Biochemist: How does a binder grip a surface made mostly of charged and amide side chains, which water already satisfies, with only a few hydrocarbon patches? That is the problem on this DUF3168 domain-containing protein from Acinetobacter rudis.

The target sequence is: MTVLPIFKMIRTNADLLKIFGDRIYDSEAPLETKAPYIVWQIVSGTPYRGIDCAGDTDNLMFQVMIYDTNQLKAMQLREQVRQVLENDCIINNSQINLKDPVTKLHGRGFDANWILER

The starting 93-residue minibinder is: SSEIDRLQAELERIEREGSDEDTVDRFAERLYQAISDLRRRLRRARAALRGGRPEAAEEAADLEEQISQLEMIADRLMERDEEKREAAAASHN

The two are predicted to dock like this:
């Protein structure tokens, strides 16, 4: 079983904790969540089961989205979150831009790979 | 570098002439992409320095300076956005 410590990594950073608090969600945020908030999700990856070497490696691809009422703020926050996560994973450096059709919030995000040694 | 010079010039144009939301958004994405690319290079330089390659120290310092310059551009863009929002709010009073 592979555990992705995104929640902890973000909340351990003092600036991000002040901005986001507990508003960091797996897959979906509650409908009336106050902006800004983070939604993350695993988008691909499975553990290897090979036994012919000393270690196994997991490669998990995940997406992180920041939602805010101001698109420039969302971009700035995406950069801050990317900087924190980039210490421990490989950022694919995508510029994911959308506007949520239900909440009307601006979403700004990126994809990343997490390679875990077991 | 010439990319930082171009981004600085574009910010100054936006401040002087104004610009529509889509143009500002594309500029901001270029800006943050440039910062992200420099931070990736900085991480590699710092890893090389820890790995016993002392010439990487000058590279790291240069990258830190470039990042600082781009972050100043980003700060000015955000300040402009805040001033526009304050001006719009004042016009409704």
């Amino acid at each position: 079983m592979t555990v992705l410590p995104i929640f902890k990594m973000i909340r351990t950073n003092a600036d991000l904790l002040k901005i986001f608090g507990d508003r960091i969600y797996d897959s979906e945020a509650p409908l009336e969540t106050k902006a800004p908030y983070i939604v993350w999700q695993i988008v691909s990856g499975t553990p290897y089961r090979g036994i012919d070497c000393a270690g196994d490696t997991d490669n998990l691809m995940f997406q992180v989205m920041i939602y805010d009422t101001n698109q420039l703020k969302a971009m700035q926050l995406r950069e801050q979150v990317r900087q924190v996560l980039e210490n421990d994973c490989i950022i694919n450096n995508s510029q994911i831009n959308l506007k949520d059709p239900v909440t009307k919030l601006h979403g700004r995000g990126f994809d990343a790979n997490w390679i875990l040694e077991r | 570098s010439s990319e930082i010079d171009r981004l600085q010039a574009e910010l100054e144009r936006i401040e002087r002439e104004g610009s529509d939301e889509d143009t500002v958004d594309r500029f901001a994405e270029r800006l943050y992409q440039a910062i992200s690319d420099l931070r990736r290079r900085l991480r590699r330089a710092r890893a090389a320095l820890r790995g016993g390659r002392p010439e990487a120290a000058e590279e790291a310092a240069d990258l830190e300076e470039q990042i600082s310059q781009l972050e100043m551009i980003a700060d000015r863009l955000m300040e402009r956005d805040e001033e526009k929002r304050e001006a719009a709010a004042a016009s409704h009073n």

Structural biologist: The binder lays its second helix across the site, with support from its third. Every structure here is computed, and each effect on binding is a prediction model's judgement of the interface, not a measurement.

Biochemist: The first round makes E29F and R40L in the binder. What do the original residues touch?

Structural biologist: E29 forms salt bridges with target R78 and R108, hydrogen-bonds to N97 and the Q95 backbone contact point, and rests against M75 and Q95. R40 only grazes target E86. The predicted effect is negative, and the variant has no reliable placement. Phenylalanine cannot pair with arginines, which is a plausible cause, though R40L may contribute.

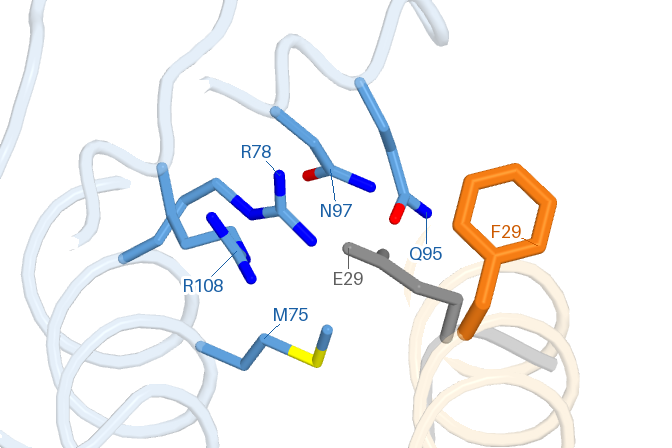
E29F near target M75, R78, N97 and R108, with the old side chain gray, the new one orange and target residues blue. In every panel, a dashed line is a polar contact in that particular model; the description keeps to bonds found in a majority of the models.

Biochemist: What about R40L with M78D?

Structural biologist: Binder M78, on the third helix, lies against target L72 and K73, while R40 is peripheral. The pair is predicted to weaken binding greatly, leaving the docking uncertain. Aspartate probably pays heavily to shed water beside a leucine, even with a lysine nearby.

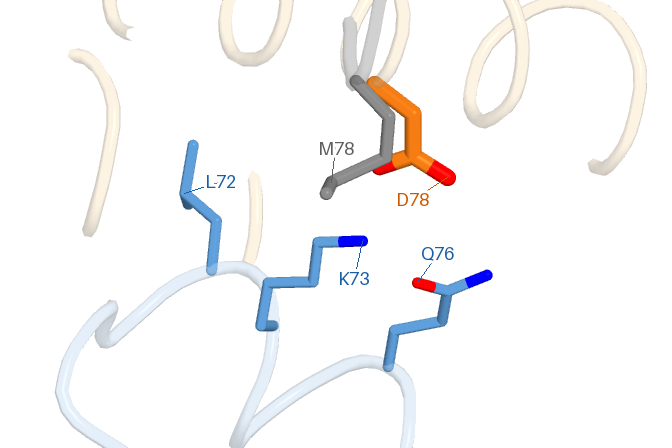
M78D overlaid on the earlier pose, with target L72, K73 and Q76.

Biochemist: And E29P with R39H?

Structural biologist: E29 pairs with the target arginines, and R39 leans on target Q83. The modelled interaction gets much weaker, with no dependable pose. Proline removes both the charge and a backbone NH that the helix needs, so I suspect it more than the histidine.

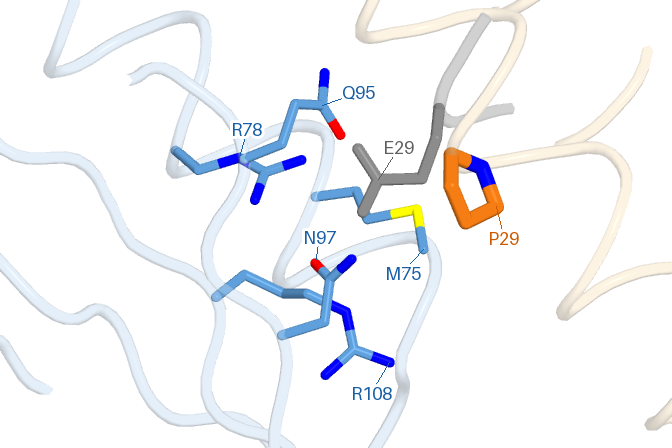
E29P with target M75, R78 and R108.

Biochemist: Next come A28Y and E71L.

Structural biologist: A28 sits against target M75, and binder E71 just brushes target Q83. This variant is predicted to bind far more weakly and finds no convincing position. A tyrosine ring may simply not fit where a methyl group meets the target.

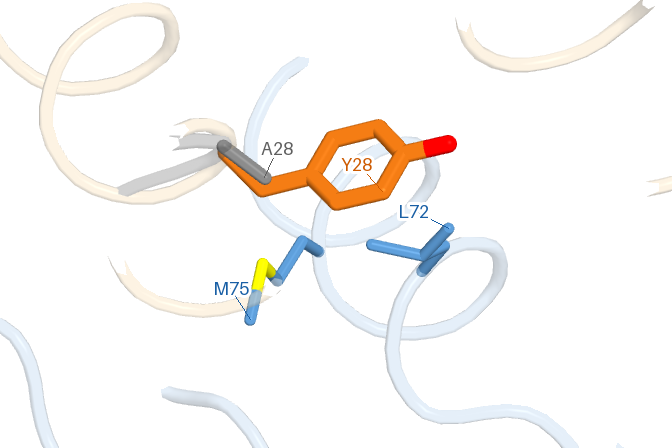
A28Y overlaid on the earlier pose, with target L72 and M75.

Biochemist: What happens with E29Y, Q33Y and R40T?

Structural biologist: They replace the salt-bridging glutamate, a glutamine that lies against and hydrogen-bonds to target Q95, and the arginine skimming target E86. The predicted effect is strongly negative, and the binding geometry is unresolved. Large rings probably substitute poorly for those flexible polar side chains.

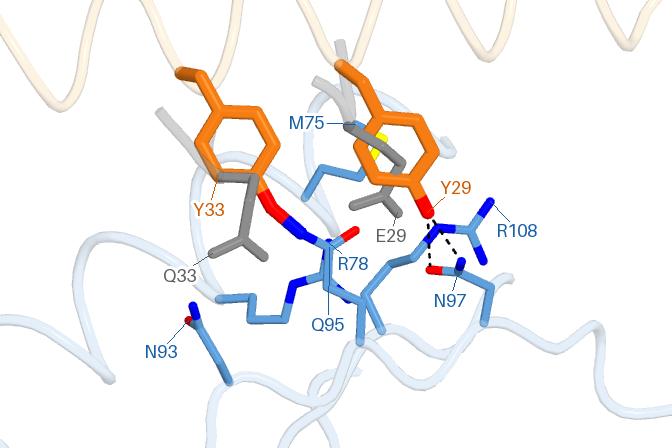
E29Y and Q33Y with target R78, N93, Q95 and R108.

Biochemist: How about S36T and M78Q?

Structural biologist: S36 hydrogen-bonds to target R82, and M78 covers target L72 and K73. Together the substitutions are predicted to weaken binding sharply, with no trustworthy pose. Glutamine, like aspartate, puts a polar group by that leucine, and threonine's branch might crowd the interface or strain the helix.

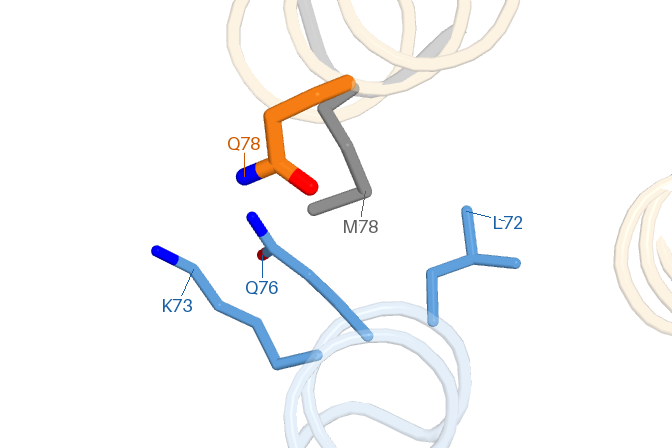
M78Q overlaid on the earlier pose, with target L72, K73 and Q76.

Biochemist: And S36A with R40Q?

Structural biologist: These remove the serine's bond to target R82 and the arginine's glancing contact with E86. The modelled interaction gets stronger, so this becomes the current lead. A36 lightly touches target R82 and N93, and Q40 grazes N93. Those contacts explain little, although alanine favors a helix and glutamine removes positive charge from the neighborhood of target R82.

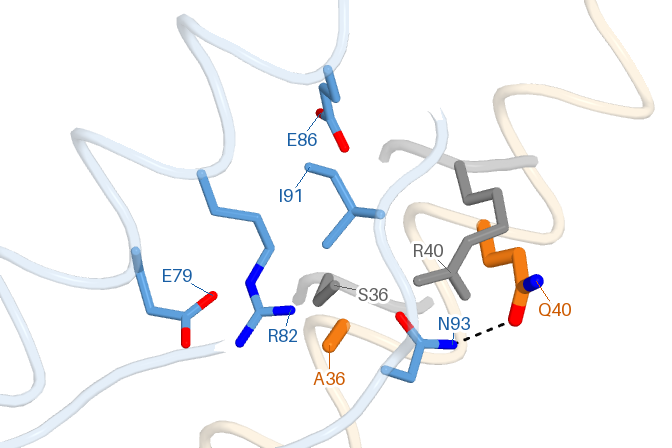
S36A and R40Q with target R82, E86 and N93.

Biochemist: On that background, what do D37N and R39K do?

Structural biologist: D37 is at the fringe of target N93, and R39 rests on target Q83. The variant is predicted to bind more weakly than the current lead. N37 still only brushes N93, while K39 keeps little contact with Q83. That lost packing may matter, as may the lost charge at binder position 37.

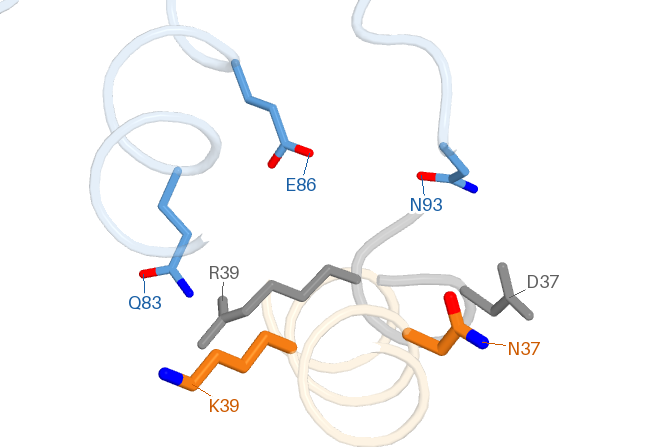
R39K and D37N with target Q83, E86 and N93.

Biochemist: Then D25L and Y32W?

Structural biologist: D25 hydrogen-bonds to target Q71 and contacts M75, while Y32 lies across target M75, Q76 and E79. The predicted effect is positive, and both are carried forward. L25 touches target Q71, L72 and M75, and W32 covers the same residues as tyrosine did. Binder V24 and A28 lose their packing, but the broader ring and the removal of a charge near the hydrophobic patch plausibly outweigh that.

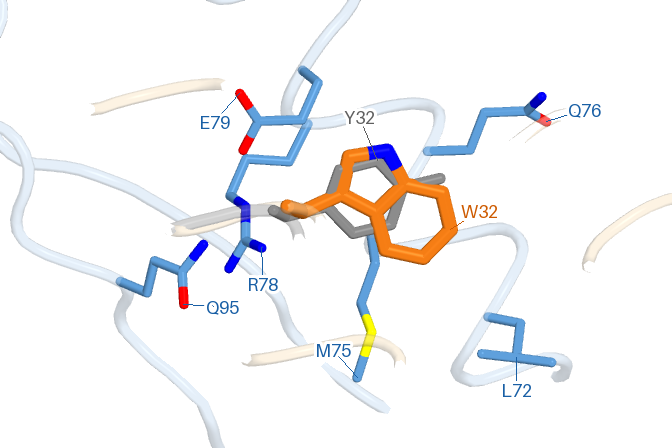
Y32W with target M75, Q76 and E79.

Biochemist: What of Q33N with D81P?

Structural biologist: Q33 now bonds to the backbone of target N93 and lies against Q95. D81 bonds to target N70 and contacts L72. This pair is predicted to weaken binding. N33 scarcely reaches Q95, P81 makes no lasting contact, and binder D37 and R43 lose their hold on target N93 and E86. Asparagine is probably too short, and proline may distort the third helix.

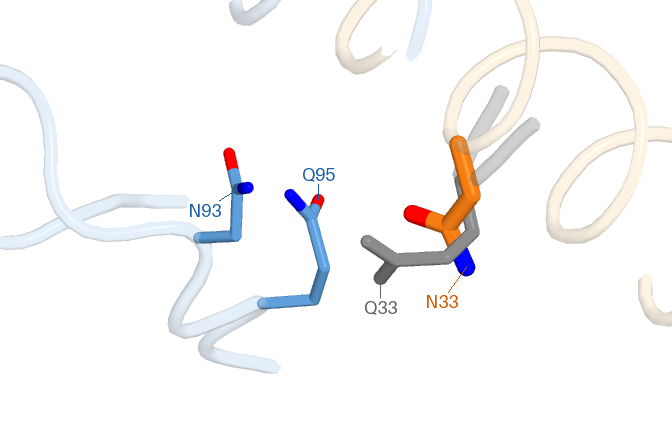
Q33N with target N93 and Q95.

Biochemist: And A28G with R39N?

Structural biologist: A28 by now only skims target L72 and M75, and R39 still leans on Q83. The variant is predicted to bind more tightly and becomes the current lead. G28 stays marginal, but N39 keeps the Q83 contact and hydrogen-bonds to target E79. Elsewhere, binder E29 gains a salt bridge with target R108, I35 meets E79, and R43 bonds to the Q83 backbone. Smaller side chains may let the helix seat better.

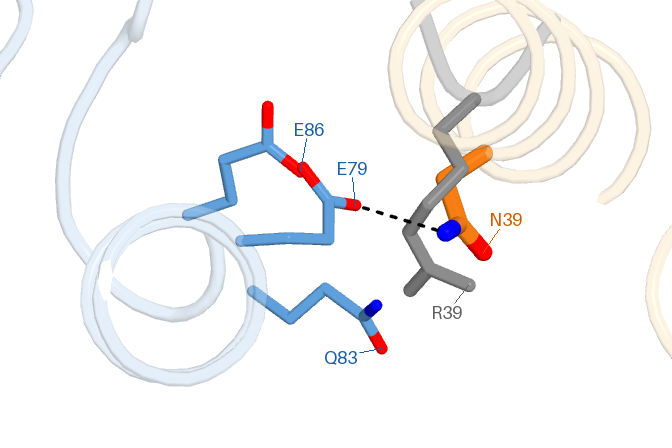
R39N with target E79, Q83 and E86.

Biochemist: Next are Q33M, A36L and N39D.

Structural biologist: Q33 hydrogen-bonds to target N93 and Q95, A36 sits against R82, and N39 engages E79 and Q83. The modelled interaction gets far weaker. M33 keeps only packing on target Q95, and L36 contacts R82 and S94. D39 forms a salt bridge with target R82 but comes close to the like-charged E86, while binder R43 approaches R82. Binder D37 and Q40 also lose their bonds to N93. A new salt bridge apparently cannot pay for repulsion and broken hydrogen bonds.

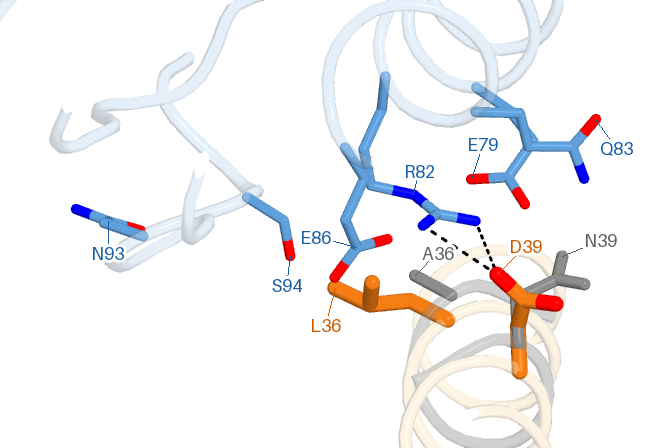
N39D and A36L with target E79, R82, E86 and S94.

Biochemist: How do E29L, A36N and Q40T fare?

Structural biologist: E29 holds target R78, R108 and N97, A36 touches R82, and Q40 bonds to N93. The predicted effect is negative and large, with no credible docking. Leucine could suit target M75 but likely leaves the arginines without a partner, and the other substitutions may disturb the fit around N93.

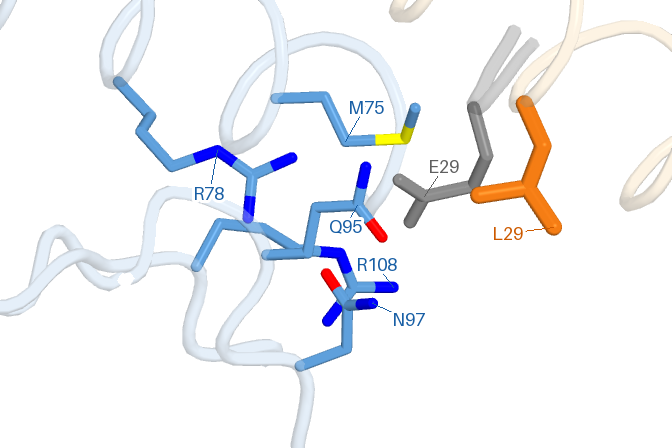
E29L with target M75, R78 and R108.

Biochemist: What about L25G, R43H and R44Y?

Structural biologist: L25 contacts target Q71, L72 and M75. R43 makes a salt bridge with target E86 and bonds to N87 and the Q83 backbone, while R44 has no stable partner. The set is predicted to strengthen binding, giving a new current lead. G25 hardly touches the target, H43 simply rests on E86, and Y44 stays free. Binder E21 gains a backbone hydrogen bond with target Q71 and V24 regains L72, although E29 and Q40 lose bonds to N97 and N93. The contacts do not clearly explain the gain; perhaps glycine lets that end of the helix settle closer.

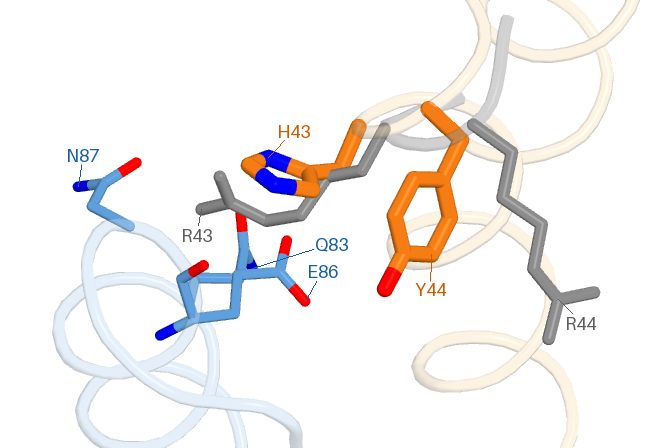
R43H and R44Y with target Q83, E86 and N87.

Biochemist: Then G25E, D37I and N39L?

Structural biologist: G25 is just within reach of target Q71 and M75, D37 bonds to N93, and N39 bonds to E79. This variant is predicted to bind much more weakly, and its placement is uncertain. Isoleucine and leucine cannot make those side-chain hydrogen bonds, and glutamate returns a charge to the hydrophobic patch. Any of these could be responsible.

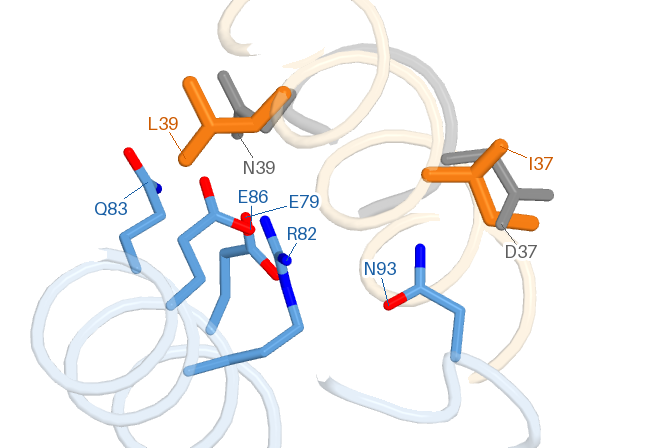
N39L and D37I overlaid on the earlier pose, with target E79, Q83 and N93.

Biochemist: And E29M with L77V?

Structural biologist: E29 retains its salt bridges with target R78 and R108, and L77 lies against target L72. The modelled interaction gets much weaker, without a reliable pose. Methionine has the reach but lacks the charge, and the shorter valine may fall away from L72.

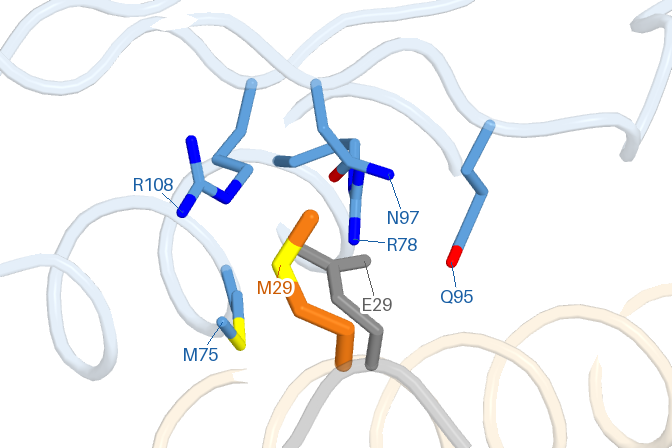
E29M overlaid on the earlier pose, with target M75, R78 and R108.

Biochemist: What do A60I and S68G do?

Structural biologist: Both positions are on the third helix, without persistent target contacts. Predicted binding is essentially unchanged, so the current lead stays. Neither new residue engages the target, which probably explains the indifference.

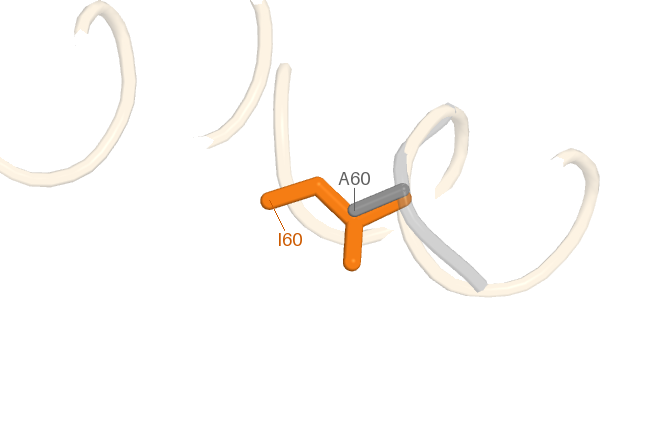
A60I, with no target residue close enough to be drawn.

Biochemist: How about E29D, A36D and N39D?

Structural biologist: E29 pairs with the target arginines, A36 has a backbone hydrogen bond with target N93, and N39 bonds to E79. The aspartates are predicted to weaken binding severely, and no pose is convincing. D29 keeps the charge but may not reach far enough, while D36 and D39 would bring negative charge near target E79.

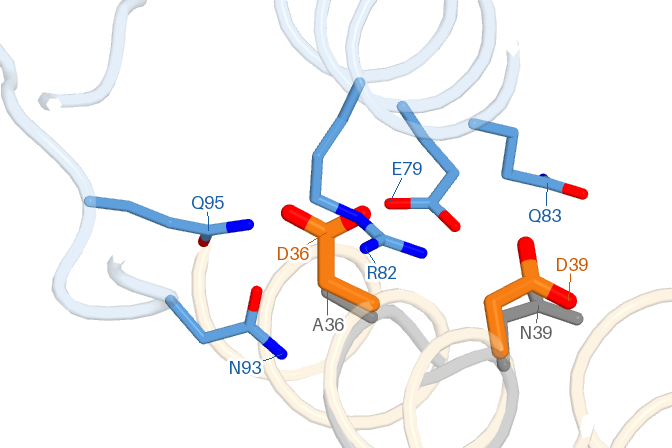
N39D and A36D overlaid on the earlier pose, with target E79, R82, Q83 and N93.

Biochemist: And W32L with A36Y?

Structural biologist: W32 spans target M75, Q76 and E79, and A36 sits by N93. The predicted effect is heavily negative, leaving the docking undefined. Leucine probably covers too little surface, while tyrosine may overfill the space at binder position 36.

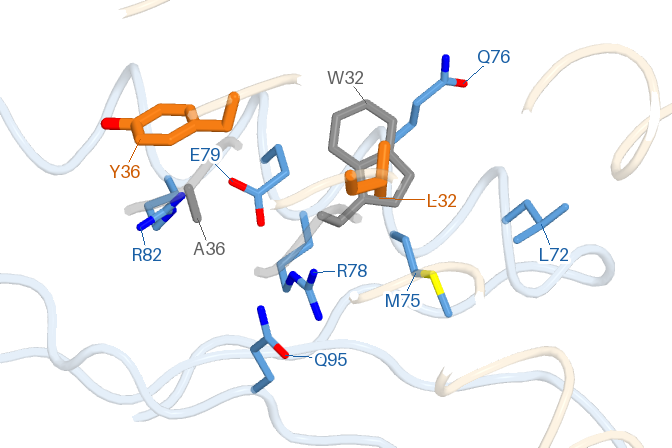
W32L and A36Y with target M75, Q76, E79 and R82.

Biochemist: Which design comes out best overall?

Structural biologist: The one carrying D25G, A28G, Y32W, S36A, R39N, R40Q, R43H and R44Y. It has a confidently modelled interface and is predicted to bind far more tightly than the start.

Its sequence is: SSEIDRLQAELERIEREGSDEDTVGRFGERLWQAIADLNQRLHYARAALRGGRPEAAEEAADLEEQISQLEMIADRLMERDEEKREAAAASHN

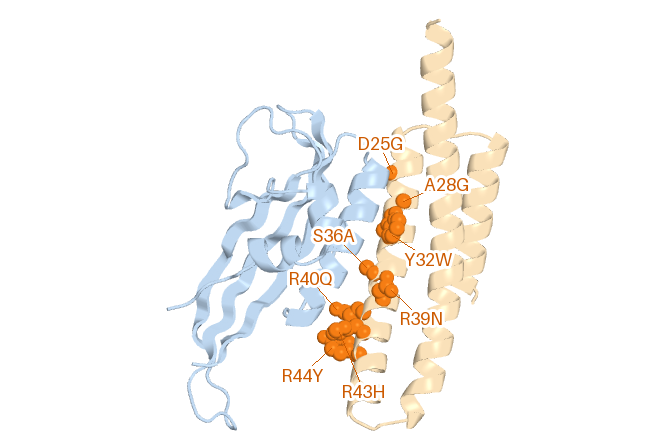
The final complex, with the target pale blue, the binder pale orange and side chains that differ from the start as orange spheres.

Biochemist: So what does this target want from a binder?

Structural biologist: No substitution appears alone, so individual roles are inferences. The predictions favor glutamate at binder position 29, reaching target R78 and R108, and a broad aromatic at 32, across target M75, Q76 and E79. They favor hydrophobic V24, L77 and M78 around target L72, with D81 bonding to target N70. Polar Q33, D37 and Q40 suit the target loop around N93, a neutral amide at 39 suits target E79 and Q83, and histidine suffices at 43 against E86.

Small residues fit at binder positions 28 and 36, and glycine at 25, though leucine is tolerated there. The predictions argue against replacing E29, adding bulk at 28 or 36, putting polar groups at 78 or an acid at 39, and placing proline in the contacting helices.